# An antibody Fv against Patiria miniata transmembrane protein 254

The target was transmembrane protein 254 from Patiria miniata, possibly just one domain of it: MAEGSAYASYFTLPSLPWMLNILGWFYFLVGGTAFIPHLIPYEYLGPGGTCMRLINIYFPYFAISVFVPGTFAHFLEAMYSWRLCSTKGIEGSAKVKWFLSTTIFGGASLYELVTFKSHRSAHAD

The starting binder was an antibody Fv, with residues numbered sequentially along each chain: VH: QVQLVQSGAEMKKPGASVKVSCKASGYTFTDNAIHWVRQAPGQGLEWMGWINPEIGKTNYAQKFQDWVTMTRDTSINTAYMELRLRSDDTAVYYCARLNVGRGNEKSLDWGQGTLVTVSS VL: DIQMTQSPSFLSASVGDRVTITCRASQGIDDDLAWYQQKPGKAPKLLIYAADRLKRGVPSRFGGSGSGTEFTLTISSLQPEDFATYYCQQDYTDPLTFGPGTKVEIK

A model of the two together, with the target as the first chain:
Amino acid sequence: MAEGSAYASYFTLPSLPWMLNILGWFYFLVGGTAFIPHLIPYEYLGPGGTCMRLINIYFPYFAISVFVPGTFAHFLEAMYSWRLCSTKGIEGSAKVKWFLSTTIFGGASLYELVTFKSHRSAHAD
Amino acid sequence: QVQLVQSGAEMKKPGASVKVSCKASGYTFTDNAIHWVRQAPGQGLEWMGWINPEIGKTNYAQKFQDWVTMTRDTSINTAYMELRLRSDDTAVYYCARLNVGRGNEKSLDWGQGTLVTVSS
Amino acid sequence: DIQMTQSPSFLSASVGDRVTITCRASQGIDDDLAWYQQKPGKAPKLLIYAADRLKRGVPSRFGGSGSGTEFTLTISSLQPEDFATYYCQQDYTDPLTFGPGTKVEIK
């Protein structure tokens, strides 16, 4: 039986710093460099932006070689989060929220789910 | 900011039922289980059960299994506890939100309580 | 079900005293224990969660310790507003259970 049925609606996003870093570094910088480098304002993005621009010049397939497998890993982690929600008794809309959050934020989202201690239901009471 | 406001005191006879309401504000009502706990005069706290407001699932303490019904109305953010009363059911009935925070902070935020008096 | 017991049932103390209340669980509950303070006519108020973590806004004179089956609540310097009944509560499994309470009163 599912543990933590009292917690069936539990959901939390990753910490704000983690969300901003993933959105900025992985999606905006790496993803942007992979598909629309002409629109990325590298000159305003500090040393990380400069580094990424130089990498793209000398190793033009690097960004897509990181972005595509990384996105795939996010989906795999999201699939695992779906199973983990079932194990921890998380149901309904919360289960969908965990899947979507983990698809976007990967391990940062999954960490919050893994470390959550579900309330152990007394199956019979 | 979290606030649970319960219905007023009730006086009932044995065999009657009482329906105590608990209106939630300051958070998303469907995010957290609502627990019901009672306290007989001069005695300790006794857990009655919980309801998951999103899906309506309940878990009742064995003592109350055939006597209590917990429901909710998500359109008005209100949970209900209905109890078929016996002469020893005089108590203050509390609703409480089970809050779950980051780092596994688990805590109950309590309503003000509803005194139900059963006159034999 | 997990039975919770508390010791002592009553405690008489003076302002400034160090007070220790003990709670025992009938089986291991890791650190899934909370301490509540209740004054007459009022709902319980959370003091400590996860056995030893102080709720935000609770005075630092309150402290919790323990894991497994034995837990303590300590008030390092008792104040007039601390005369109340204290309950431990396990959140390890349903049904949630409370200790019978420890009444702390003025000597």
């Amino acid at each position: 039986m599912a543990e933590g049925s009292a917690y069936a609606s539990y959901f939390t996003l990753p910490s704000l710093p983690w969300m901003l870093n993933i959105l900025g570094w992985f999606y905006f910088l790496v993803g942007g460099t992979a598909f629309i480098p002409h629109l990325i304002p590298y000159e305003y993005l500090g040393p990380g932006g400069t580094c990424m621009r130089l990498i793209n010049i000398y190793f033009p397939y690097f960004a897509i070689s990181v972005f595509v497998p990384g996105t795939f890993a996010h989906f795999l982690e999201a699939m695992y989060s779906w199973r983990l929600c079932s194990t921890k008794g998380i149901e309904g809309s919360a289960k969908v929220k965990w899947f979507l959050s983990t698809t976007i934020f990967g391990g940062a989202s999954l960490y919050e789910l893994v470390t959550f201690k579900s309330h152990r239901s007394a199956h019979a009471d | 900011q979290v606030q649970l406001v319960q219905s007023g005191a009730e006086m009932k006879k044995p065999g009657a039922s009482v329906k105590v309401s608990c209106k939630a504000s300051g958070y998303t009502f469907t995010d957290n289980a609502i627990h019901w706990v009672r306290q007989a005069p001069g005695q300790g706290l006794e857990w009655m059960g919980w309801i998951n407001p999103e899906i309506g699932k309940t878990n009742y303490a064995q003592k109350f299994q055939d006597w209590v019904t917990m429901t909710r109305d998500t359109s008005i953010n209100t949970a209900y506890m209905e109890l078929r009363l016996r002469s020893d059911d005089t108590a203050v009935y509390y609703c409480a939100r089970l809050n779950v925070g980051r780092g596994n902070e688990k805590s109950l935020d309590w309503g003000q309580g509803t005194l139900v008096t059963v006159s034999s | 079900d997990i039975q919770m017991t508390q010791s002592p049932s009553f405690l008489s103390a003076s302002v400034g005293d160090r007070v220790t209340i003990t709670c025992r669980a009938s089986q291991g509950i890791d650190d899934d224990l909370a301490w509540y303070q209740q004054k007459p006519g009022k709902a319980p108020k959370l003091l400590i969660y996860a056995a030893d973590r102080l709720k935000r806004g609770v005075p630092s004179r309150f402290g919790g310790s323990g894991s497994g089956t034995e837990f303590t609540l300590t008030i390092s310097s008792l104040q007039p507003e601390d005369f109340a009944t204290y309950y431990c509560q396990q959140d390890y499994t349903d049904p949630l259970t409370f200790g019978p309470g420890t009444k702390v009163e003025i000597k």

The site brought together the target's N-terminal loop, a patch around Glu91 and Ser93, and a C-terminal stretch running from Glu112 to about Ala122. The heavy chain reached into all three regions, while the light chain faced the target's Lys117, His119 and Arg120.

Every structure and outcome here came from computation, and none from an assay. Each mutant was built on the best design up to that point, which we will call the working design, and was judged against it.

## 1. Heavy-chain Arg102Gln / light-chain Asp94Val

We began with a change in each chain. Heavy-chain Arg102, in CDR-H3, formed a salt bridge with the target's Glu112, hydrogen-bonded to its Leu13 backbone and rested against its Ser15. Light-chain Asp94, in CDR-L3, hydrogen-bonded to the target's His119 and, backbone to backbone, to its Arg120.

Together, the changes were predicted to make the antibody bind worse, and we kept the starting design. The mutant could not be placed reliably on the target, so there were no new contacts to read. Glutamine lacks arginine's charge and valine lacks aspartate's hydrogen-bonding group, so either could have been responsible.

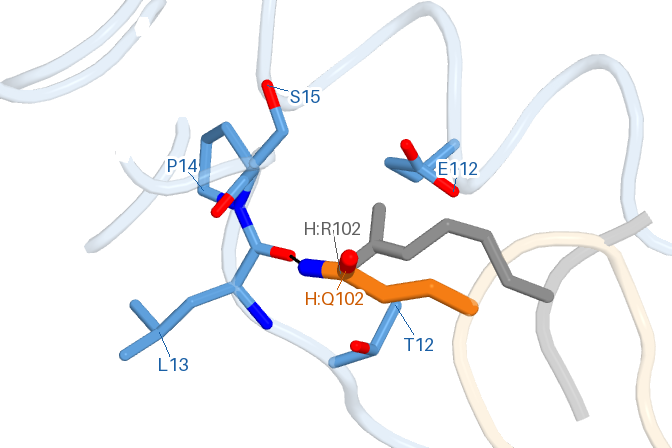
Heavy-chain Arg102Gln, with the old side chain in gray, the new one in orange, and target residues including Leu13, Ser15 and Glu112 in blue. In every panel, a dashed line is a polar contact in that particular model; the discussion ignores those that don't recur across predictions.

## 2. Heavy-chain Ala33Leu

Heavy-chain Ala33, in CDR-H1, sat against the target's Ala6.

The Ala33Leu mutant showed essentially unchanged predicted binding and was not kept. Leucine still touched Ala6, while the contacts around it shuffled. Among other shifts, a backbone hydrogen bond to the target's Ser9 passed from heavy-chain Thr30 to Asp31, and heavy-chain Glu54 lost its bond to that serine. The interface apparently made room for the larger side chain without profiting from it.

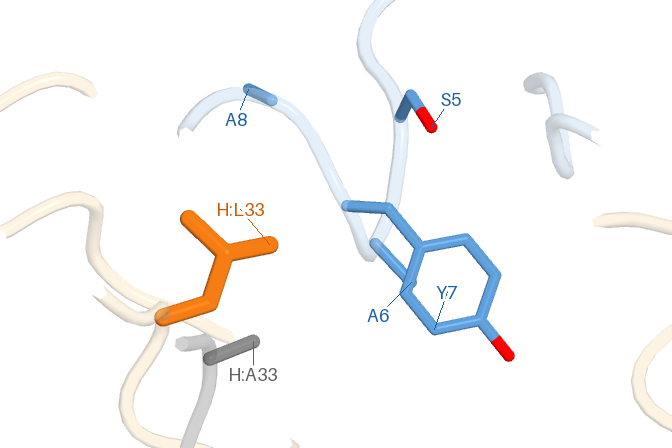
Heavy-chain Ala33Leu beside target residues Ser5, Ala6, Tyr7 and Ala8.

## 3. Heavy-chain Asn59Tyr / light-chain Asp91Glu

Heavy-chain Asn59, in CDR-H2, had no consistent contact with the target. Light-chain Asp91, in CDR-L3, only grazed the target's His119.

This pair was computed to bind about as strongly as the working design, so neither change went forward. The tyrosine reached the target's tail, hydrogen-bonding to the Ala122 backbone and leaning on His123, while the glutamate merely brushed the target's Tyr7 and His119. Contacts with a possibly mobile chain end may have been worth little, or the changes may have offset each other.

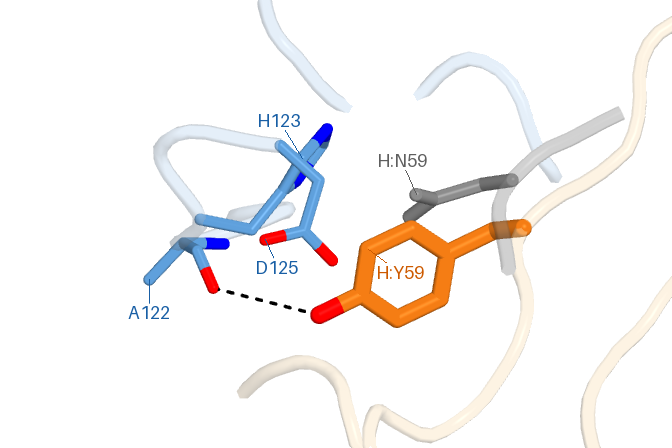
Heavy-chain Asn59Tyr with the target's Ala122, His123 and Asp125.

## 4. Heavy-chain Arg102Ile

Next came heavy-chain Arg102 on its own, the residue that linked the target's Glu112 with its Leu13 and Ser15.

In the prediction, Arg102Ile behaved as a compromised binder, and the arginine stayed. Once again, no trustworthy bound arrangement emerged. A short, branched hydrocarbon can neither pair with a carboxylate nor donate a hydrogen bond to a backbone carbonyl. Both mutants lacking this arginine had fared worse, which suggested that its reach and positive charge mattered.

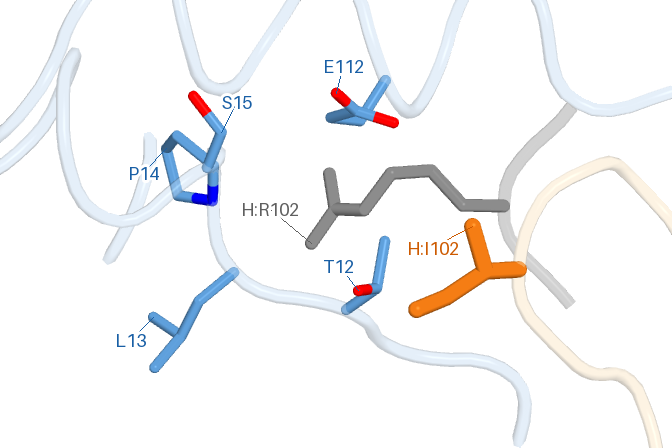
Heavy-chain Arg102Ile near the target's Thr12 to Ser15 and Glu112.

## 5. Heavy-chain Glu54Met / heavy-chain Ile55Glu

These were neighbors in CDR-H2. Glu54 hydrogen-bonded to the target's Ser9 and Ser93, and Ile55 lay just within reach of the target's Glu91.

With Glu54Met/Ile55Glu, the binder was expected to hold the target about as firmly as before, and the working design stood. Methionine traded the hydrogen bonds for packing against the target's Ala8 and Ser9, and the new glutamate put a negative charge near Glu91. We might have anticipated a penalty. Perhaps the packing compensated, but this mutant could not separate the effects.

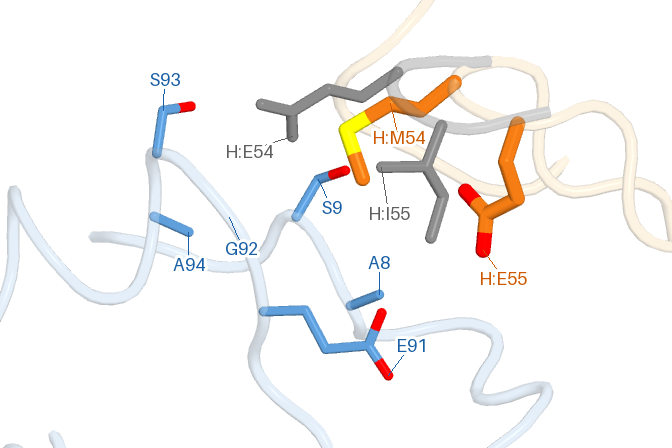
Heavy-chain Glu54Met/Ile55Glu with target residues including Ala8, Ser9, Glu91 and Ser93.

## 6. Heavy-chain Thr30Tyr

Heavy-chain Thr30, in CDR-H1, used its backbone to hydrogen-bond to the target's Ser9.

The change made no real difference to predicted binding and was left behind. Tyrosine lost the hydrogen bond and only skimmed Ser9. That bond therefore seemed dispensable, and the ring found nothing useful in its place.

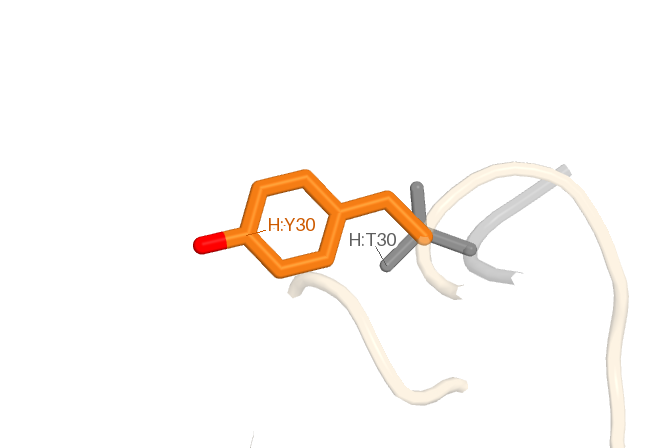
Heavy-chain Thr30Tyr, with no target residue near enough to be drawn.

## 7. Heavy-chain Ile55Ser

We returned to heavy-chain Ile55, with its glancing contact with the target's Glu91, this time leaving its neighbor alone.

The Ile55Ser mutant showed improved predicted binding and became the working design. Serine itself made no lasting contact. Nearby, however, heavy-chain Lys57 gained a salt bridge with Glu91, while farther off light-chain Asp94 lost a hydrogen bond to the target's His119. Removing a bulky, branched side chain may have let the lysine and glutamate meet.

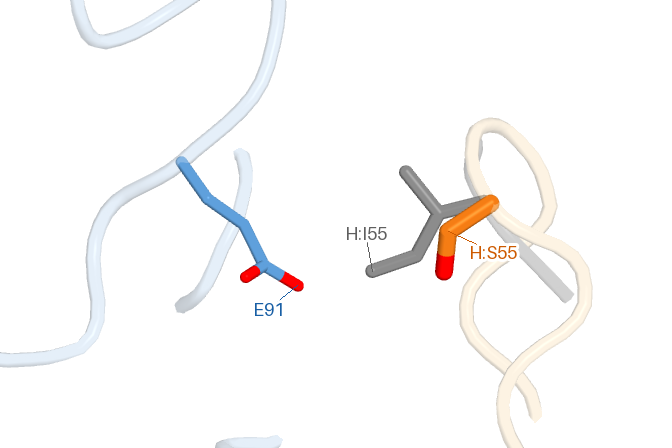
Heavy-chain Ile55Ser and the target's Glu91.

## 8. Light-chain Tyr92Met

Light-chain Tyr92, in CDR-L3, lay against the target's Arg120, and their backbones shared a hydrogen bond.

This mutant was modelled as binding about as strongly as the working design, and tyrosine was retained. Methionine gave up the Arg120 contacts and only grazed the target's His119. Evidently the aromatic ring was not essential, perhaps because other light-chain residues also engaged that arginine.

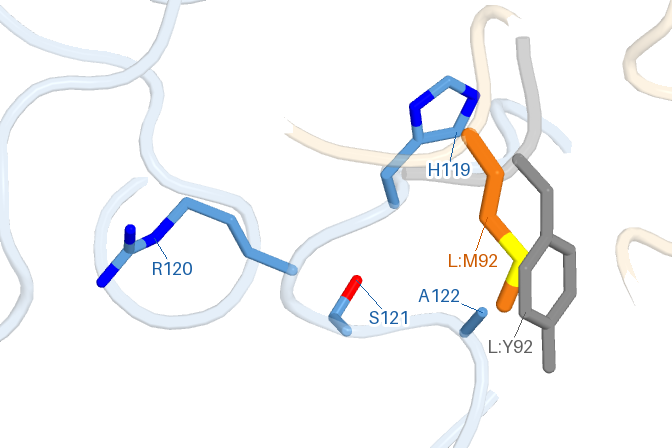
Light-chain Tyr92Met alongside the target's His119 to Ala122.

## 9. Heavy-chain Asn104Ile

Heavy-chain Asn104, in CDR-H3, hydrogen-bonded to the backbone of the target's Thr115 and Lys117, and nestled against its Phe116 and Lys117.

Asn104Ile behaved as a weaker binder in the model and was dropped. Isoleucine made none of those contacts, managing only a faint touch on the target's Arg120, and heavy-chain Arg102 came away from the target's Ser15. An amide can both donate and accept hydrogen bonds, which suits exposed backbone. A hydrocarbon of similar size probably left those backbone groups without a partner.

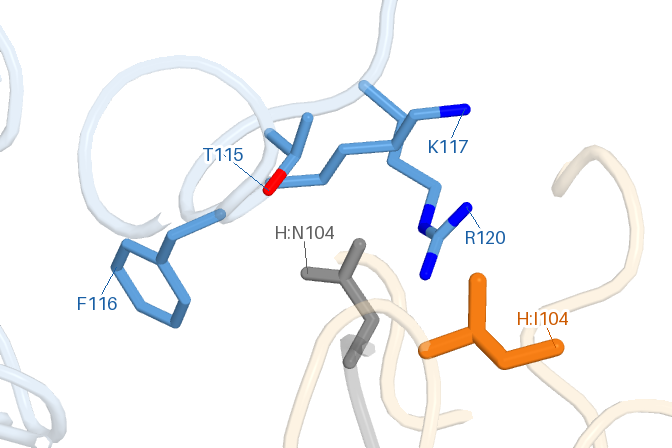
Heavy-chain Asn104Ile with the target's Thr115, Phe116, Lys117 and Arg120.

## 10. Light-chain Tyr92Asp

Here light-chain Tyr92, which packed on the target's Arg120 and bonded to its backbone, was exchanged for an acid.

With Tyr92Asp, the binder was predicted to hold the target just about as firmly, and the change was not adopted. Aspartate preserved the old contacts and added a salt bridge to Arg120, although heavy-chain Arg102 stopped packing against the target's Glu112. Light-chain Asp32 was also available to pair with Arg120, so another acid may have been redundant.

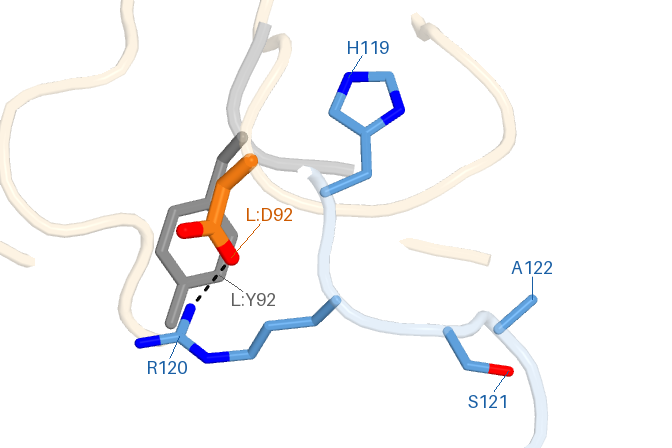
Light-chain Tyr92Asp beside the target's His119, Arg120, Ser121 and Ala122.

## 11. Heavy-chain Ser55Thr

This change added a single methyl group to heavy-chain Ser55, which had no stable contact with the target.

It was computed to make the antibody bind worse, so serine stayed. Threonine had no stable contact either, and the contacts did not explain the loss. One possibility was that threonine, branched at the beta carbon like the original isoleucine, suited the shape of CDR-H2 less well.

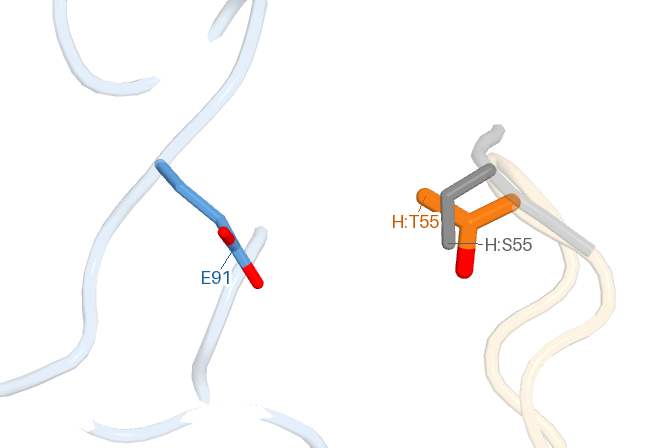
Heavy-chain Ser55Thr near the target's Glu91.

## 12. Heavy-chain Leu98Tyr / heavy-chain Glu105Arg

Both positions were in CDR-H3. Leu98 packed against the target's Ala6 and Tyr7, whereas Glu105 had no regular partner on the target.

The Leu98Tyr/Glu105Arg mutant showed stronger predicted binding, and both changes entered the working design. Tyrosine touched Ala6, and arginine remained out of steady contact. Heavy-chain Lys106 moved its packing from the target's Tyr7 to Phe116, and heavy-chain Arg102 left the target's Ser15. The loop may have settled into a better fit, but we could not credit either change alone.

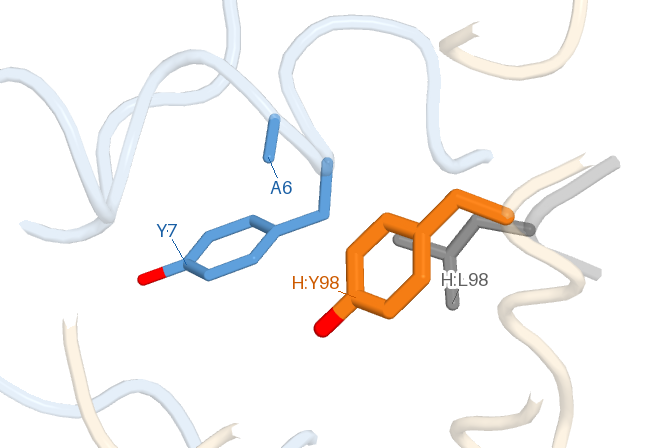
Heavy-chain Leu98Tyr with the target's Ala6 and Tyr7.

## 13. Heavy-chain Gly101Asp

Heavy-chain Gly101, also in CDR-H3, made only a marginal contact with the target's Tyr10.

This mutant was predicted to bind more strongly than the working design and took its place. Aspartate's contact with Tyr10 was just as marginal, but heavy-chain Tyr98 now packed on the target's Tyr7. The benefit looked indirect: replacing a flexible glycine may have steadied the loop in its bound shape.

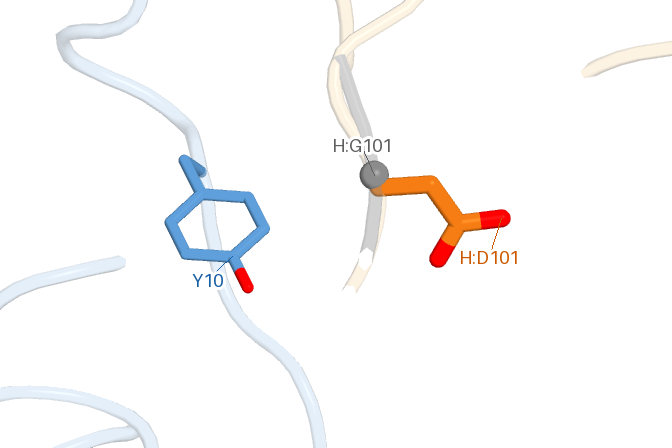
Heavy-chain Gly101Asp next to the target's Tyr10.

## 14. Light-chain Asp32Tyr

Light-chain Asp32, in CDR-L1, formed salt bridges with the target's Lys117 and Arg120.

Asp32Tyr behaved as a severely compromised binder in the prediction, and we kept the aspartate. Tyrosine packed against the target's Lys117 and Ser118 and hydrogen-bonded to the Ser118 backbone. The salt bridges were gone, though, as was a hydrogen bond from light-chain Asp91 to the target's His119. New packing apparently could not replace a negative charge serving both basic residues.

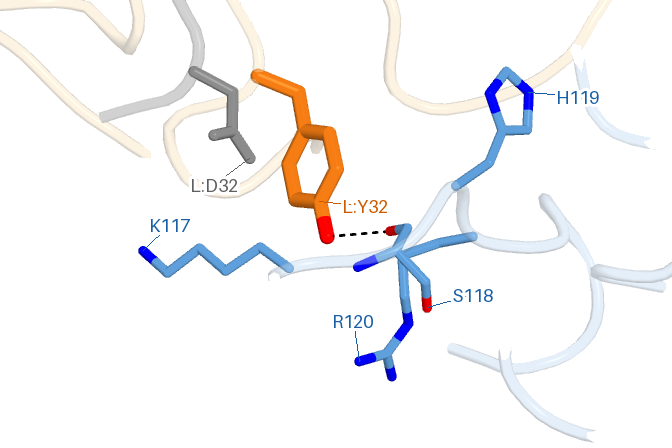
Light-chain Asp32Tyr with the target's Lys117, Ser118, His119 and Arg120.

## The resulting design

The best design overall carried heavy-chain Ile55Ser/Leu98Tyr/Gly101Asp/Glu105Arg and the original light chain. It was predicted to bind far better than the start, with a confidently modelled interface in which heavy-chain Tyr98 also hydrogen-bonded to the target's His119.

Its sequence was: VH: QVQLVQSGAEMKKPGASVKVSCKASGYTFTDNAIHWVRQAPGQGLEWMGWINPESGKTNYAQKFQDWVTMTRDTSINTAYMELRLRSDDTAVYYCARYNVDRGNRKSLDWGQGTLVTVSS VL: DIQMTQSPSFLSASVGDRVTITCRASQGIDDDLAWYQQKPGKAPKLLIYAADRLKRGVPSRFGGSGSGTEFTLTISSLQPEDFATYYCQQDYTDPLTFGPGTKVEIK

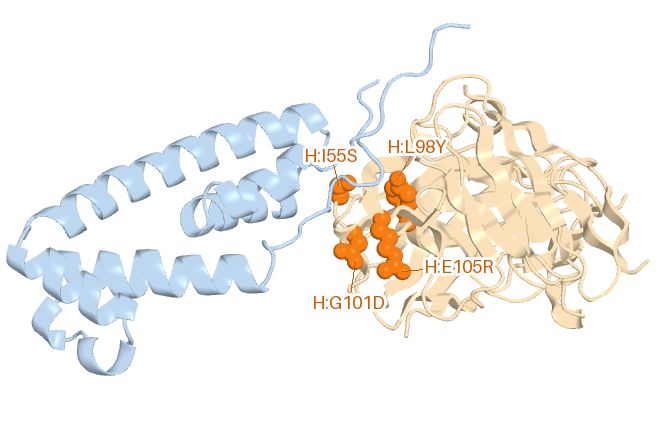
The whole final complex, with the target in pale blue, the binder in pale orange and the side chains that differ from the start as orange spheres.

## What this target wanted from a binder

The predictions favored charges and hydrogen bonds in particular places. Light-chain position 32 called for an acid facing the target's Lys117 and Arg120, where light-chain Asp30 and Asp31 also joined in. Heavy-chain 102 called for a long, positive side chain reaching the target's Glu112, and heavy-chain 104 for a small amide against the target's backbone at Thr115 and Lys117. Heavy-chain Trp50 and Val100 packed on the target's N-terminal loop, though neither was varied.

The predictions also favored residues that seemed to help their neighbors: serine at heavy-chain 55, near the salt bridge from heavy-chain Lys57 to the target's Glu91, and aspartate at heavy-chain 101. Heavy-chain Tyr98 and Arg105 were supported only as a pair.

They argued against hydrophobic or aromatic replacements for the polar anchors, and against beta-branching at heavy-chain 55. Extra bulk at heavy-chain 30 or 33 and an extra acid at light-chain 92 were tolerated, but brought no predicted gain.